# Recognition of a TonB C-terminal domain by an antibody Fv

The target was a TonB C-terminal domain-containing protein from Tsuneonella, and the binder was an antibody Fv.

Target sequence: MIELFIAASAASVSMPTKAEPTVDPSNWIMASDFPPINQAISNITYELTLNRQGKPDRCTIVFSSSSAELDAAVCGGAMKRARFRPAKDRNGAPAFFVRRERVGFVADESQTGDYRNEDADIVISLPEVPQNNSYLTEILLTMAEDGTLSDCAIRQSNAEPALDKLACEVASSPQIAAPIRDGNGNTVPGIRNYYVGFGNAPTLGAISR

Starting design: VH: EVQLVESGGGLVQPGGSLRLSCAASGLNIMNNVMRWVRQAPGKGLEWVSLINGLGKTKYADSVKGRFIISRHNSKNILYLQMNSLRAEDTAVYFCARHHNPRHPGVWGQGTAVTVSA VL: DIQLTQSPSFLSASVGDRVTITCRASQGIKIKLAWYQQKPGRAPKLLIYAAFNLQSGVPSRFSGSGSGTVFTLTISSLQPEDFATYYCQQTYRVSYTFGQGTKLEIK

A model of the two together, with the target as the first chain:
Amino acid sequence: MIELFIAASAASVSMPTKAEPTVDPSNWIMASDFPPINQAISNITYELTLNRQGKPDRCTIVFSSSSAELDAAVCGGAMKRARFRPAKDRNGAPAFFVRRERVGFVADESQTGDYRNEDADIVISLPEVPQNNSYLTEILLTMAEDGTLSDCAIRQSNAEPALDKLACEVASSPQIAAPIRDGNGNTVPGIRNYYVGFGNAPTLGAISR
Amino acid sequence: EVQLVESGGGLVQPGGSLRLSCAASGLNIMNNVMRWVRQAPGKGLEWVSLINGLGKTKYADSVKGRFIISRHNSKNILYLQMNSLRAEDTAVYFCARHHNPRHPGVWGQGTAVTVSA
Amino acid sequence: DIQLTQSPSFLSASVGDRVTITCRASQGIKIKLAWYQQKPGRAPKLLIYAAFNLQSGVPSRFSGSGSGTVFTLTISSLQPEDFATYYCQQTYRVSYTFGQGTKLEIK
Repeated sequence: MIELFIAASAASVSMPTKAEPTVDPSNWIMASDFPPINQAISNITYELTLNRQGKPDRCTIVFSSSSAELDAAVCGGAMKRARFRPAKDRNGAPAFFVRRERVGFVADESQTGDYRNEDADIVISLPEVPQNNSYLTEILLTMAEDGTLSDCAIRQSNAEPALDKLACEVASSPQIAAPIRDGNGNTVPGIRNYYVGFGNAPTLGAISR
Repeated sequence: EVQLVESGGGLVQPGGSLRLSCAASGLNIMNNVMRWVRQAPGKGLEWVSLINGLGKTKYADSVKGRFIISRHNSKNILYLQMNSLRAEDTAVYFCARHHNPRHPGVWGQGTAVTVSA
Repeated sequence: DIQLTQSPSFLSASVGDRVTITCRASQGIKIKLAWYQQKPGRAPKLLIYAAFNLQSGVPSRFSGSGSGTVFTLTISSLQPEDFATYYCQQTYRVSYTFGQGTKLEIK
């Protein structure tokens, strides 16, 4: 009795893929969409949820411009005009996808001086950040049908494995790894995409931006 | 598809003026940091100016007070008004969108400006 | 202004070679450095942003490293289409200066 074991060397634990815009994000909101602005405004951060066809299903404001009318115009434009090639799960099937977008009016070096902070969705503060830590960890969170986090994948490494690991650990919190909801408010499985940055501060902390 | 197309270059005498245009398609210039970069014949790249989404402008010291960056949001056109031109302003002028990880940088093909007597 | 000095200014190499280009800033710029490739008569093409990050569609043989004042661009196995002029640019503060360029030619 001889049992032959054939080990297949599969390079194919597939990473989930993010949805990619097919309409440039700057064309989602047109000049004609903007209300009159007669107050100081801030950059806007919003979350866009895409269905399995890569079309917008839900838009929520994460950080307001301080103008409810402008916030509504931004989400209205994104819901109307955003189009994506769909995200795919680990099996290659089309998936719901959530990403943050910013409508930013300022790229003045006097505002930040730190490229990482401008692009991060989440900034983790650490007492000791390596001097050459420049950089964002891009993560993909897989959310299960029951709304719980099932996986955190590193799509782009910080080049520091400990910081990449910390990004996934912090992103496991319920506030960050929140259930994905479709346009009707129902929990759906899918993928959340975040860029995680790192900054120096006296104690460990994390902020959403 | 995202494209930037510059126009308005040509031959001009020292002390003269010229207005460059950059027509954008597939992107909305008011939602981006837009910039001008120039390249003199046989030389390297030189940043000239930028305008951000709030209309704030910045200029290189070599052109400050002589060049004016502006935009027309509804026409989706970026401009560079160049006044008091000098021989050292001779270059190909590129229009570009500032690169962001979510919004990739885009460059035009350039428009040539020659300042000579 | 922040001065960027590239070395070498001129490089002759063969297909398949490993090539390294260095950019030195006159003061600290953290990771706010980009690398561009430019062929004659064409617009610059972004290769790397924020010192390390490969732009979408750029071959994986390109890589960047460094922080603070010293940065490198590496091409691990030179291809015929890689013969061009390479520029670094600091994106830390106005005037967003470029290096003087490194011309890479076939040996």

Every structure and binding outcome here was computed, and nothing was measured experimentally. Numbering runs sequentially along each chain, without an antibody numbering scheme. Binder residues are marked VH or VL, and unmarked residues belong to the target.

The starting design sat mainly on its VH loops. CDR-H1 lay against S26 and N27, and CDR-H2 against I41, F105 and V106. In CDR-H3, VH R97 formed a salt bridge with D24, and VH R102 formed one with D121. VL rested on Y115, N132 and S134. This design served as the current lead until a variant surpassed it.

## Step 1. VH L27Y

Against the current lead, the prediction for VH L27Y came out worse. The CDR-H1 leucine had only grazed D24, S26 and N27, and the tyrosine could not be placed with confidence. The contacts therefore offered no explanation, and the mutation was dropped.

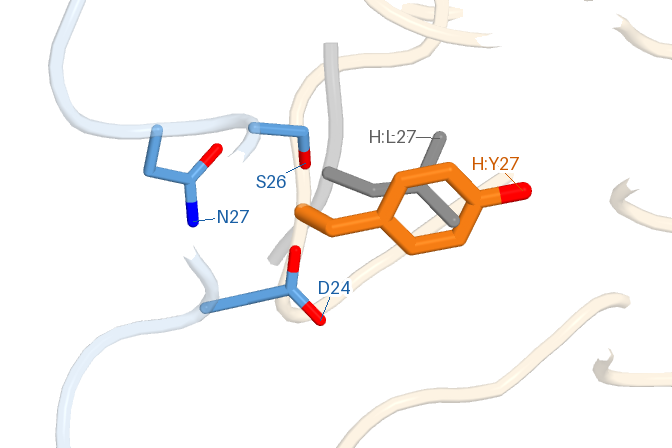
VH L27Y is shown with target D24, S26 and N27, with the old side chain gray, the new one orange and the target's residues blue. Only one of the repeated predictions is pictured each time, with dashes for its possible hydrogen bonds; the text counts only contacts that most of the models share.

## Step 2. VH L54Y, VH R102H and VL N53L

In the modelled complex, the variant with VH L54Y, VH R102H and VL N53L bound far more favorably than the current lead. In CDR-L2, VL N53 had scarcely reached Q156, whereas leucine packed against L136, Q156 and Y195, a surface suited to a nonpolar side chain. VH H102 replaced the arginine's salt bridge to D121 with a hydrogen bond, kept its hold on Y195 and the R100 backbone, and added packing on R99 and E101. VH Y54 retained only the leucine's contact with V106.

The binder also shifted, pairing VL K32 with D119 and the VL K30 backbone with that of N132. Better burial on the VL side plausibly helped, but no mutation could be credited alone. All three were carried forward.

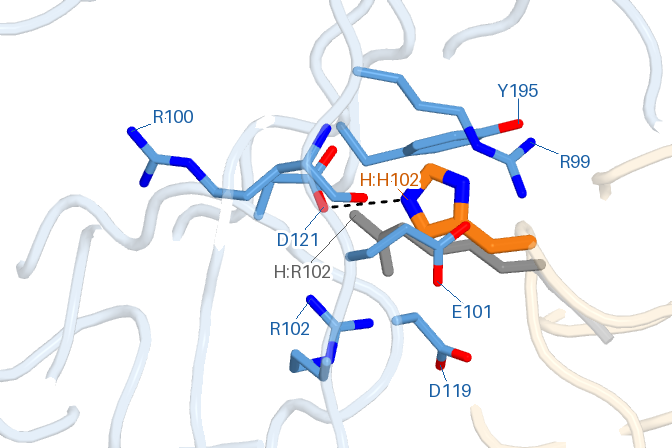
VH R102H is shown with target R99, R100, E101, R102, D119, D121 and Y195.

## Step 3. VH N100S and VH H103Y

In essence, VH N100S with VH H103Y pushed predicted binding upward. Both lay in CDR-H3. VH N100 had brushed F105 and D119, and the serine made no lasting contact. VH H103 had packed on P25 and hydrogen-bonded to E101; tyrosine gave up that bond but covered both P25 and S26. Aromatic rings pack well against proline, so the broader ring may have contributed. The pair entered the current lead.

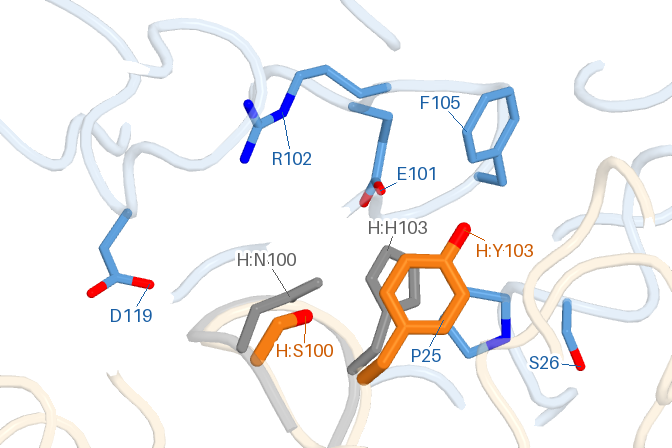
VH H103Y and VH N100S are shown with target P25, S26, E101, R102, F105 and D119.

## Step 4. VH M30I and VH Y54F

For VH M30I with VH Y54F, the computed result was worse than for the current lead. The flexible VH M30 of CDR-H1 had packed on A31, which the shorter, branched isoleucine hardly reached. In CDR-H2, VH Y54 now lay on I41 and F105, while phenylalanine lay on I41, G104 and V106. Looser packing at A31 or the missing hydroxyl could have been responsible. Neither mutation was kept.

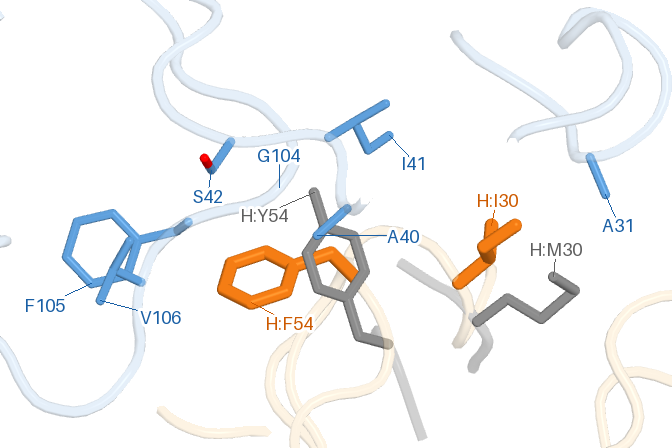
VH Y54F and VH M30I are shown with target A31, I41, G104, F105 and V106.

## Step 5. VH G26A and VH Y54F

Modelled with the target, the variant carrying VH G26A and VH Y54F bound far less favorably than the current lead. Alanine preserved the glycine's backbone hydrogen bond to N27, and phenylalanine moved from the tyrosine's I41 and F105 to A40, G104 and V106. These changes did not readily explain so large a loss. Glycine permits backbone angles that strain alanine, so CDR-H1 may have suffered. The lead stood.

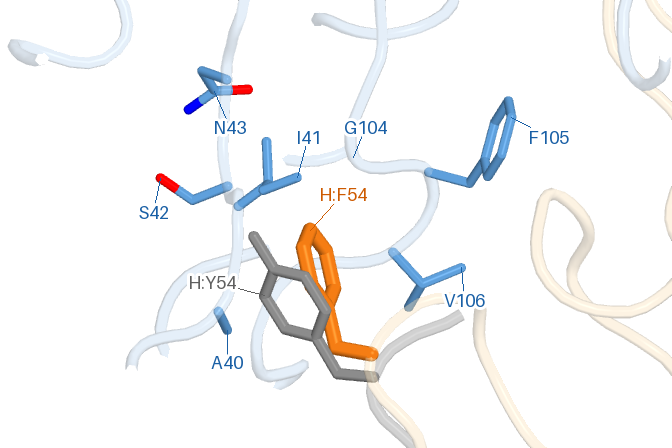
VH Y54F is shown with target A40, I41, G104, F105 and V106.

## Step 6. VH Y54L, VH H102R and VL K30R

Together, VH Y54L, VH H102R and VL K30R drove predicted binding sharply downward. The first two restored starting residues. VH L54 packed on F105 and V106, and VH R102 regained its salt bridge to D121 but brought its positive charge close to R99. In CDR-L1, VL R30 lay on N132, N133 and Y135, where lysine had touched N132 and S134.

The binder shifted, separating VL K32 from D119 and VL F52 from L136 and Q156. Charge repulsion and the loosened VL contacts may have outweighed the recovered salt bridge. All three were discarded.

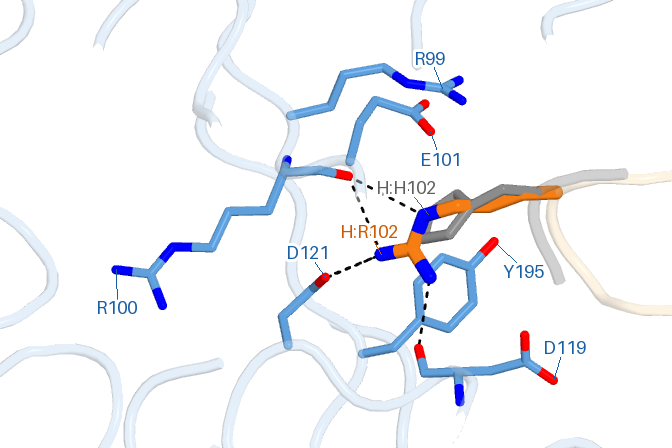
VH H102R is shown with target R99, R100, D119, D121 and Y195.

## Step 7. VH M34L, VH Y54F and VH Y103S

The prediction for VH M34L, VH Y54F and VH Y103S was worse than for the current lead. VH position 34 had no stable target contact with either side chain. VH F54 kept F105 but exchanged I41 for A40. The small VH S103 merely skimmed P25, where tyrosine had covered P25 and S26. That lost packing was a plausible cause, although the mutations were not separated. The lead was unchanged.

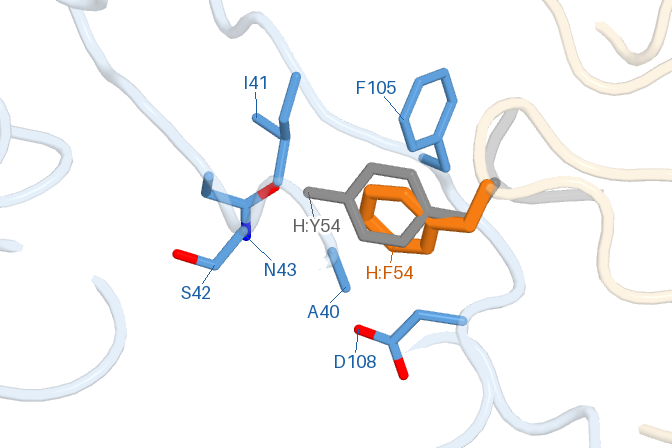
VH Y54F is shown with target A40, I41 and F105.

## Step 8. VH L27T, VH N28V and VH V33F

In the computed complex, the variant with VH L27T, VH N28V and VH V33F bound far less favorably than the current lead. All three lay in CDR-H1. VH T27 gained a hydrogen bond to S26, which leucine had only grazed. VH V28 kept the asparagine's backbone bond to N27 but lost its bond and packing with S26. VH F33 just reached R116, where valine had made no steady contact.

The binder moved, and VH N31 lost its bond to the I29 backbone. Adjacent β-branched residues may have distorted a loop that bound largely through backbone hydrogen bonds. The set was dropped.

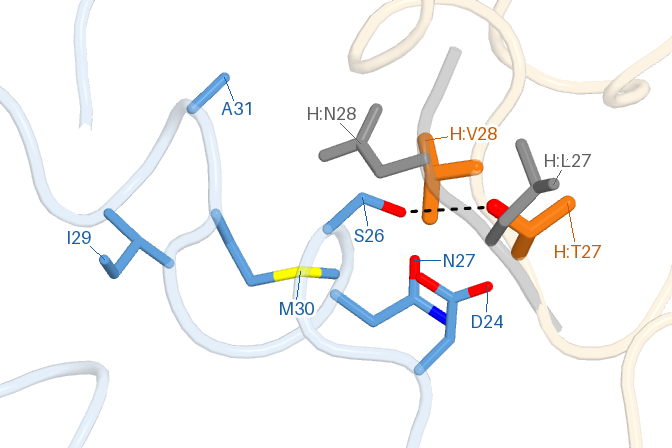
VH N28V and VH L27T are shown with target D24, S26, N27 and I29.

## Step 9. VH G53E, VH R97K and VL L54V

In combination, VH G53E, VH R97K and VL L54V sent predicted binding steeply downward. VH K97 still touched D24 but lacked the arginine's salt bridge. VH E53 put a charge lightly against G104, where glycine had no stable contact, and VL V54 preserved the leucine's backbone bond to Q156. As the binder shifted, VH N28 and VH N31 lost contacts with S26, and VH P101 left Y195. The broken salt bridge was a likely contributor, and none of the mutations was retained.

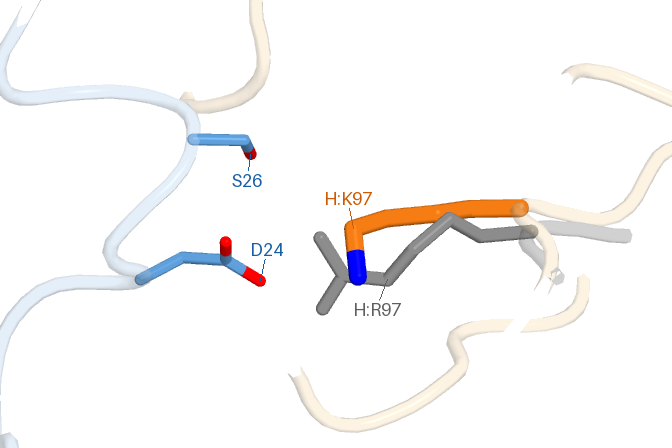
VH R97K is shown with target D24 and S26.

## Step 10. VH Y103N

Relative to the current lead, the predicted result for VH Y103N was worse. Asparagine made only glancing contact with D24, P25, S26 and F105, in place of the tyrosine's packing on P25 and S26. Made alone, this mutation supported the inference from steps 3 and 7 that this helical patch preferred a broad ring to a small polar group. Tyrosine stayed.

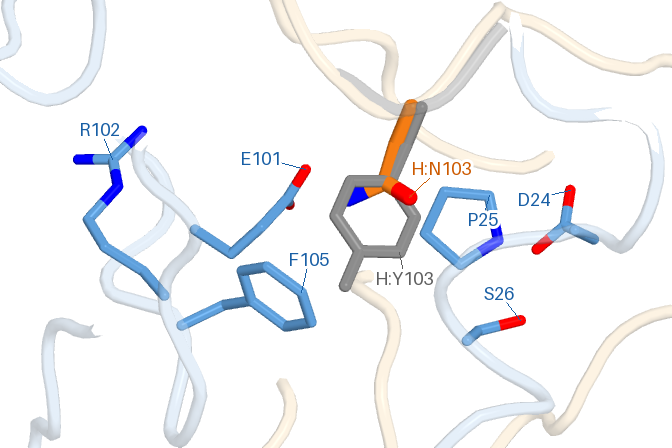
VH Y103N is shown with target D24, P25, S26 and F105.

## Step 11. VH P101R

In the model of the complex, the VH P101R variant bound more favorably than the current lead. Proline had packed on D119 and Y195. Arginine kept that packing and added a hydrogen bond to the D119 backbone and a salt bridge with D121. The binder shifted, and VH H102 left Y195 to engage E101 and R102.

Arginine at VH position 102 had reached the same acidic loop, but in step 6 it lay close to R99. Position 101 apparently offered the charge pairing without that repulsion. The mutation joined the current lead.

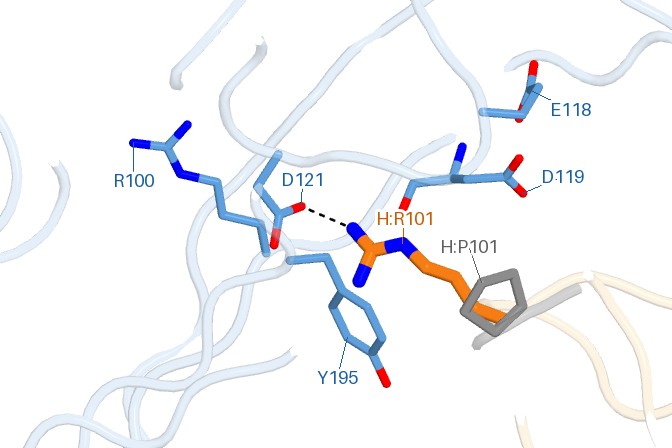
VH P101R is shown with target D119, D121 and Y195.

## Step 12. VH H98Y and VL I29R

As a pair, VH H98Y and VL I29R pushed predicted binding far downward. In CDR-H3, VH Y98 packed on A107, which histidine had only brushed. In CDR-L1, VL R29 grazed N132, as isoleucine had, and also D114. Meanwhile VL I31 lost L136, and the framework residue VL S67 lost N133 and S134. Replacing a nonpolar residue with a long, charged one may have unsettled CDR-L1 and its neighbors. Both mutations were set aside.

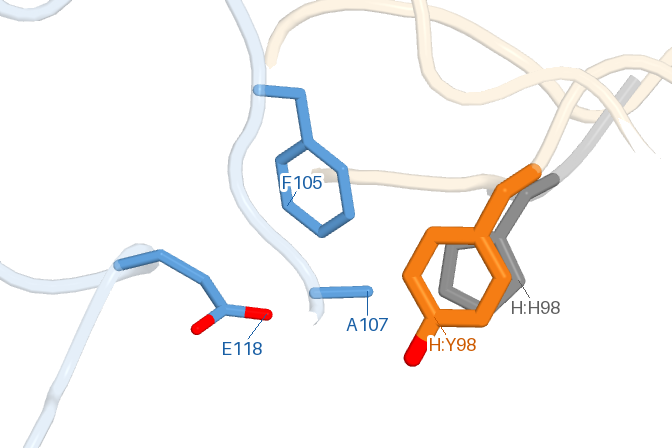
VH H98Y is shown with target F105, A107 and E118.

## Step 13. VH R97K

The prediction for VH R97K alone was far worse than for the current lead. Arginine had formed a salt bridge with D24 and a hydrogen bond with S26, while lysine scarcely met either. The bonds from VH N28 to S26 and VH H102 to E101 also disappeared, as did the packing of VH M30 on A31. Since the charge was conserved, the site seemed to need the reach and forked hydrogen bonding of the guanidinium group. Arginine remained.

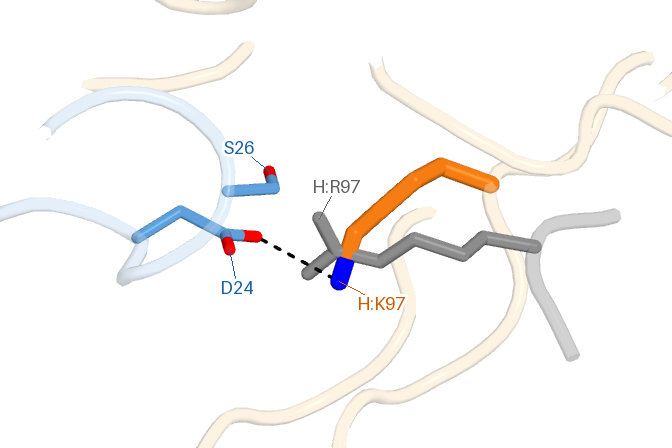
VH R97K is shown with target D24 and S26.

## Step 14. VL K32R, VL F52M and VL L53M

Modelled against the target, the variant with VL K32R, VL F52M and VL L53M bound far less favorably than the current lead. VL R32 kept the lysine's salt bridge with D119 and added one with E109. VL M52 touched L136, Q156, S157 and N158, just as phenylalanine had, and VL M53 added L136 to the leucine's Q156 and Y195. The contacts thus did not explain the loss, though flexible methionines may have fitted less snugly. The lead stood.

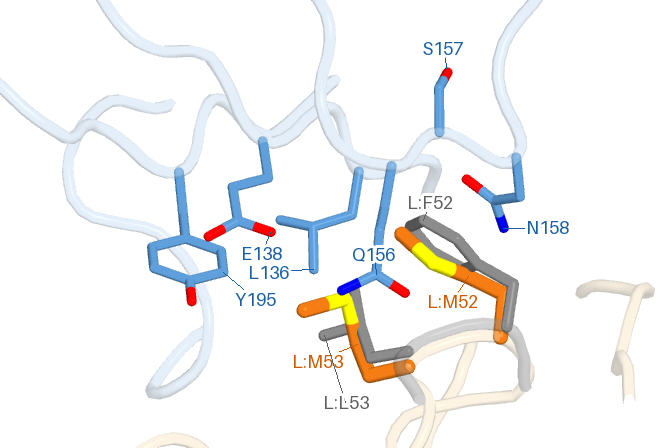
VL F52M and VL L53M are shown with target L136, Q156, S157, N158 and Y195.

## Step 15. VH Y54A, VL L53S and VL Y92R

Taken together, VH Y54A, VL L53S and VL Y92R moved predicted binding downward. VH A54 lost the tyrosine's packing on F105 and V106. VL S53 lost Y195 and only skirted Q156. In CDR-L3, VL R92 made no stable contact, where tyrosine had brushed D108 and S110. Uncovering nonpolar surface on both chains probably contributed, and the mutations were dropped.

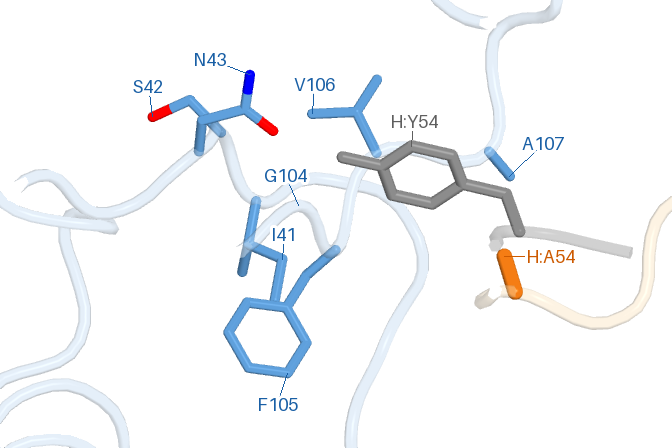
VH Y54A is shown with target I41, G104, F105 and V106.

## The resulting design

The best design was the lead from step 11, carrying VH L54Y, VH N100S, VH P101R, VH R102H, VH H103Y and VL N53L. It was predicted to bind far better than the start, and its interface was modelled with confidence.

Final design: VH: EVQLVESGGGLVQPGGSLRLSCAASGLNIMNNVMRWVRQAPGKGLEWVSLINGYGKTKYADSVKGRFIISRHNSKNILYLQMNSLRAEDTAVYFCARHHSRHYPGVWGQGTAVTVSA VL: DIQLTQSPSFLSASVGDRVTITCRASQGIKIKLAWYQQKPGRAPKLLIYAAFLLQSGVPSRFSGSGSGTVFTLTISSLQPEDFATYYCQQTYRVSYTFGQGTKLEIK

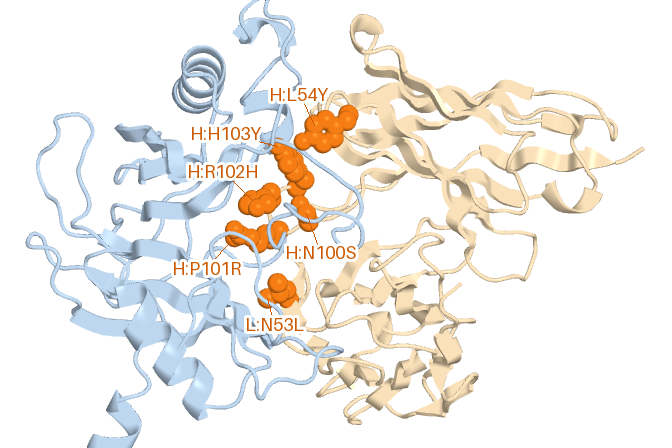
The whole final complex is shown with the target pale blue, the binder pale orange and the side chains that differ from the start as orange spheres.

## What the target wanted from a binder

Single mutations gave the clearest guidance. The predictions favored arginine at VH 97 for D24 and S26, arginine at VH 101 for D119 and D121, and tyrosine at VH 103 over P25 and S26. They disfavored lysine at VH 97, a small polar residue at VH 103 and tyrosine at VH 27.

Less certainly, since these positions changed only in combination, the predictions favored histidine at VH 102 beside E101, tyrosine at VH 54 on F105 and V106, and lysine at VL 32 opposite D119. They also favored phenylalanine and leucine at VL 52 and 53 against the surface of L136, Q156 and Y195, and an unaltered CDR-H1, with VH G26 and VH N28 bonding through their backbones at the S26–N27 helix.

The features to avoid, on the same predicted evidence, were positive charge close to R99, small side chains over the nonpolar patches, and substitutions that loosened CDR-H1 or CDR-L1, even when they added a contact.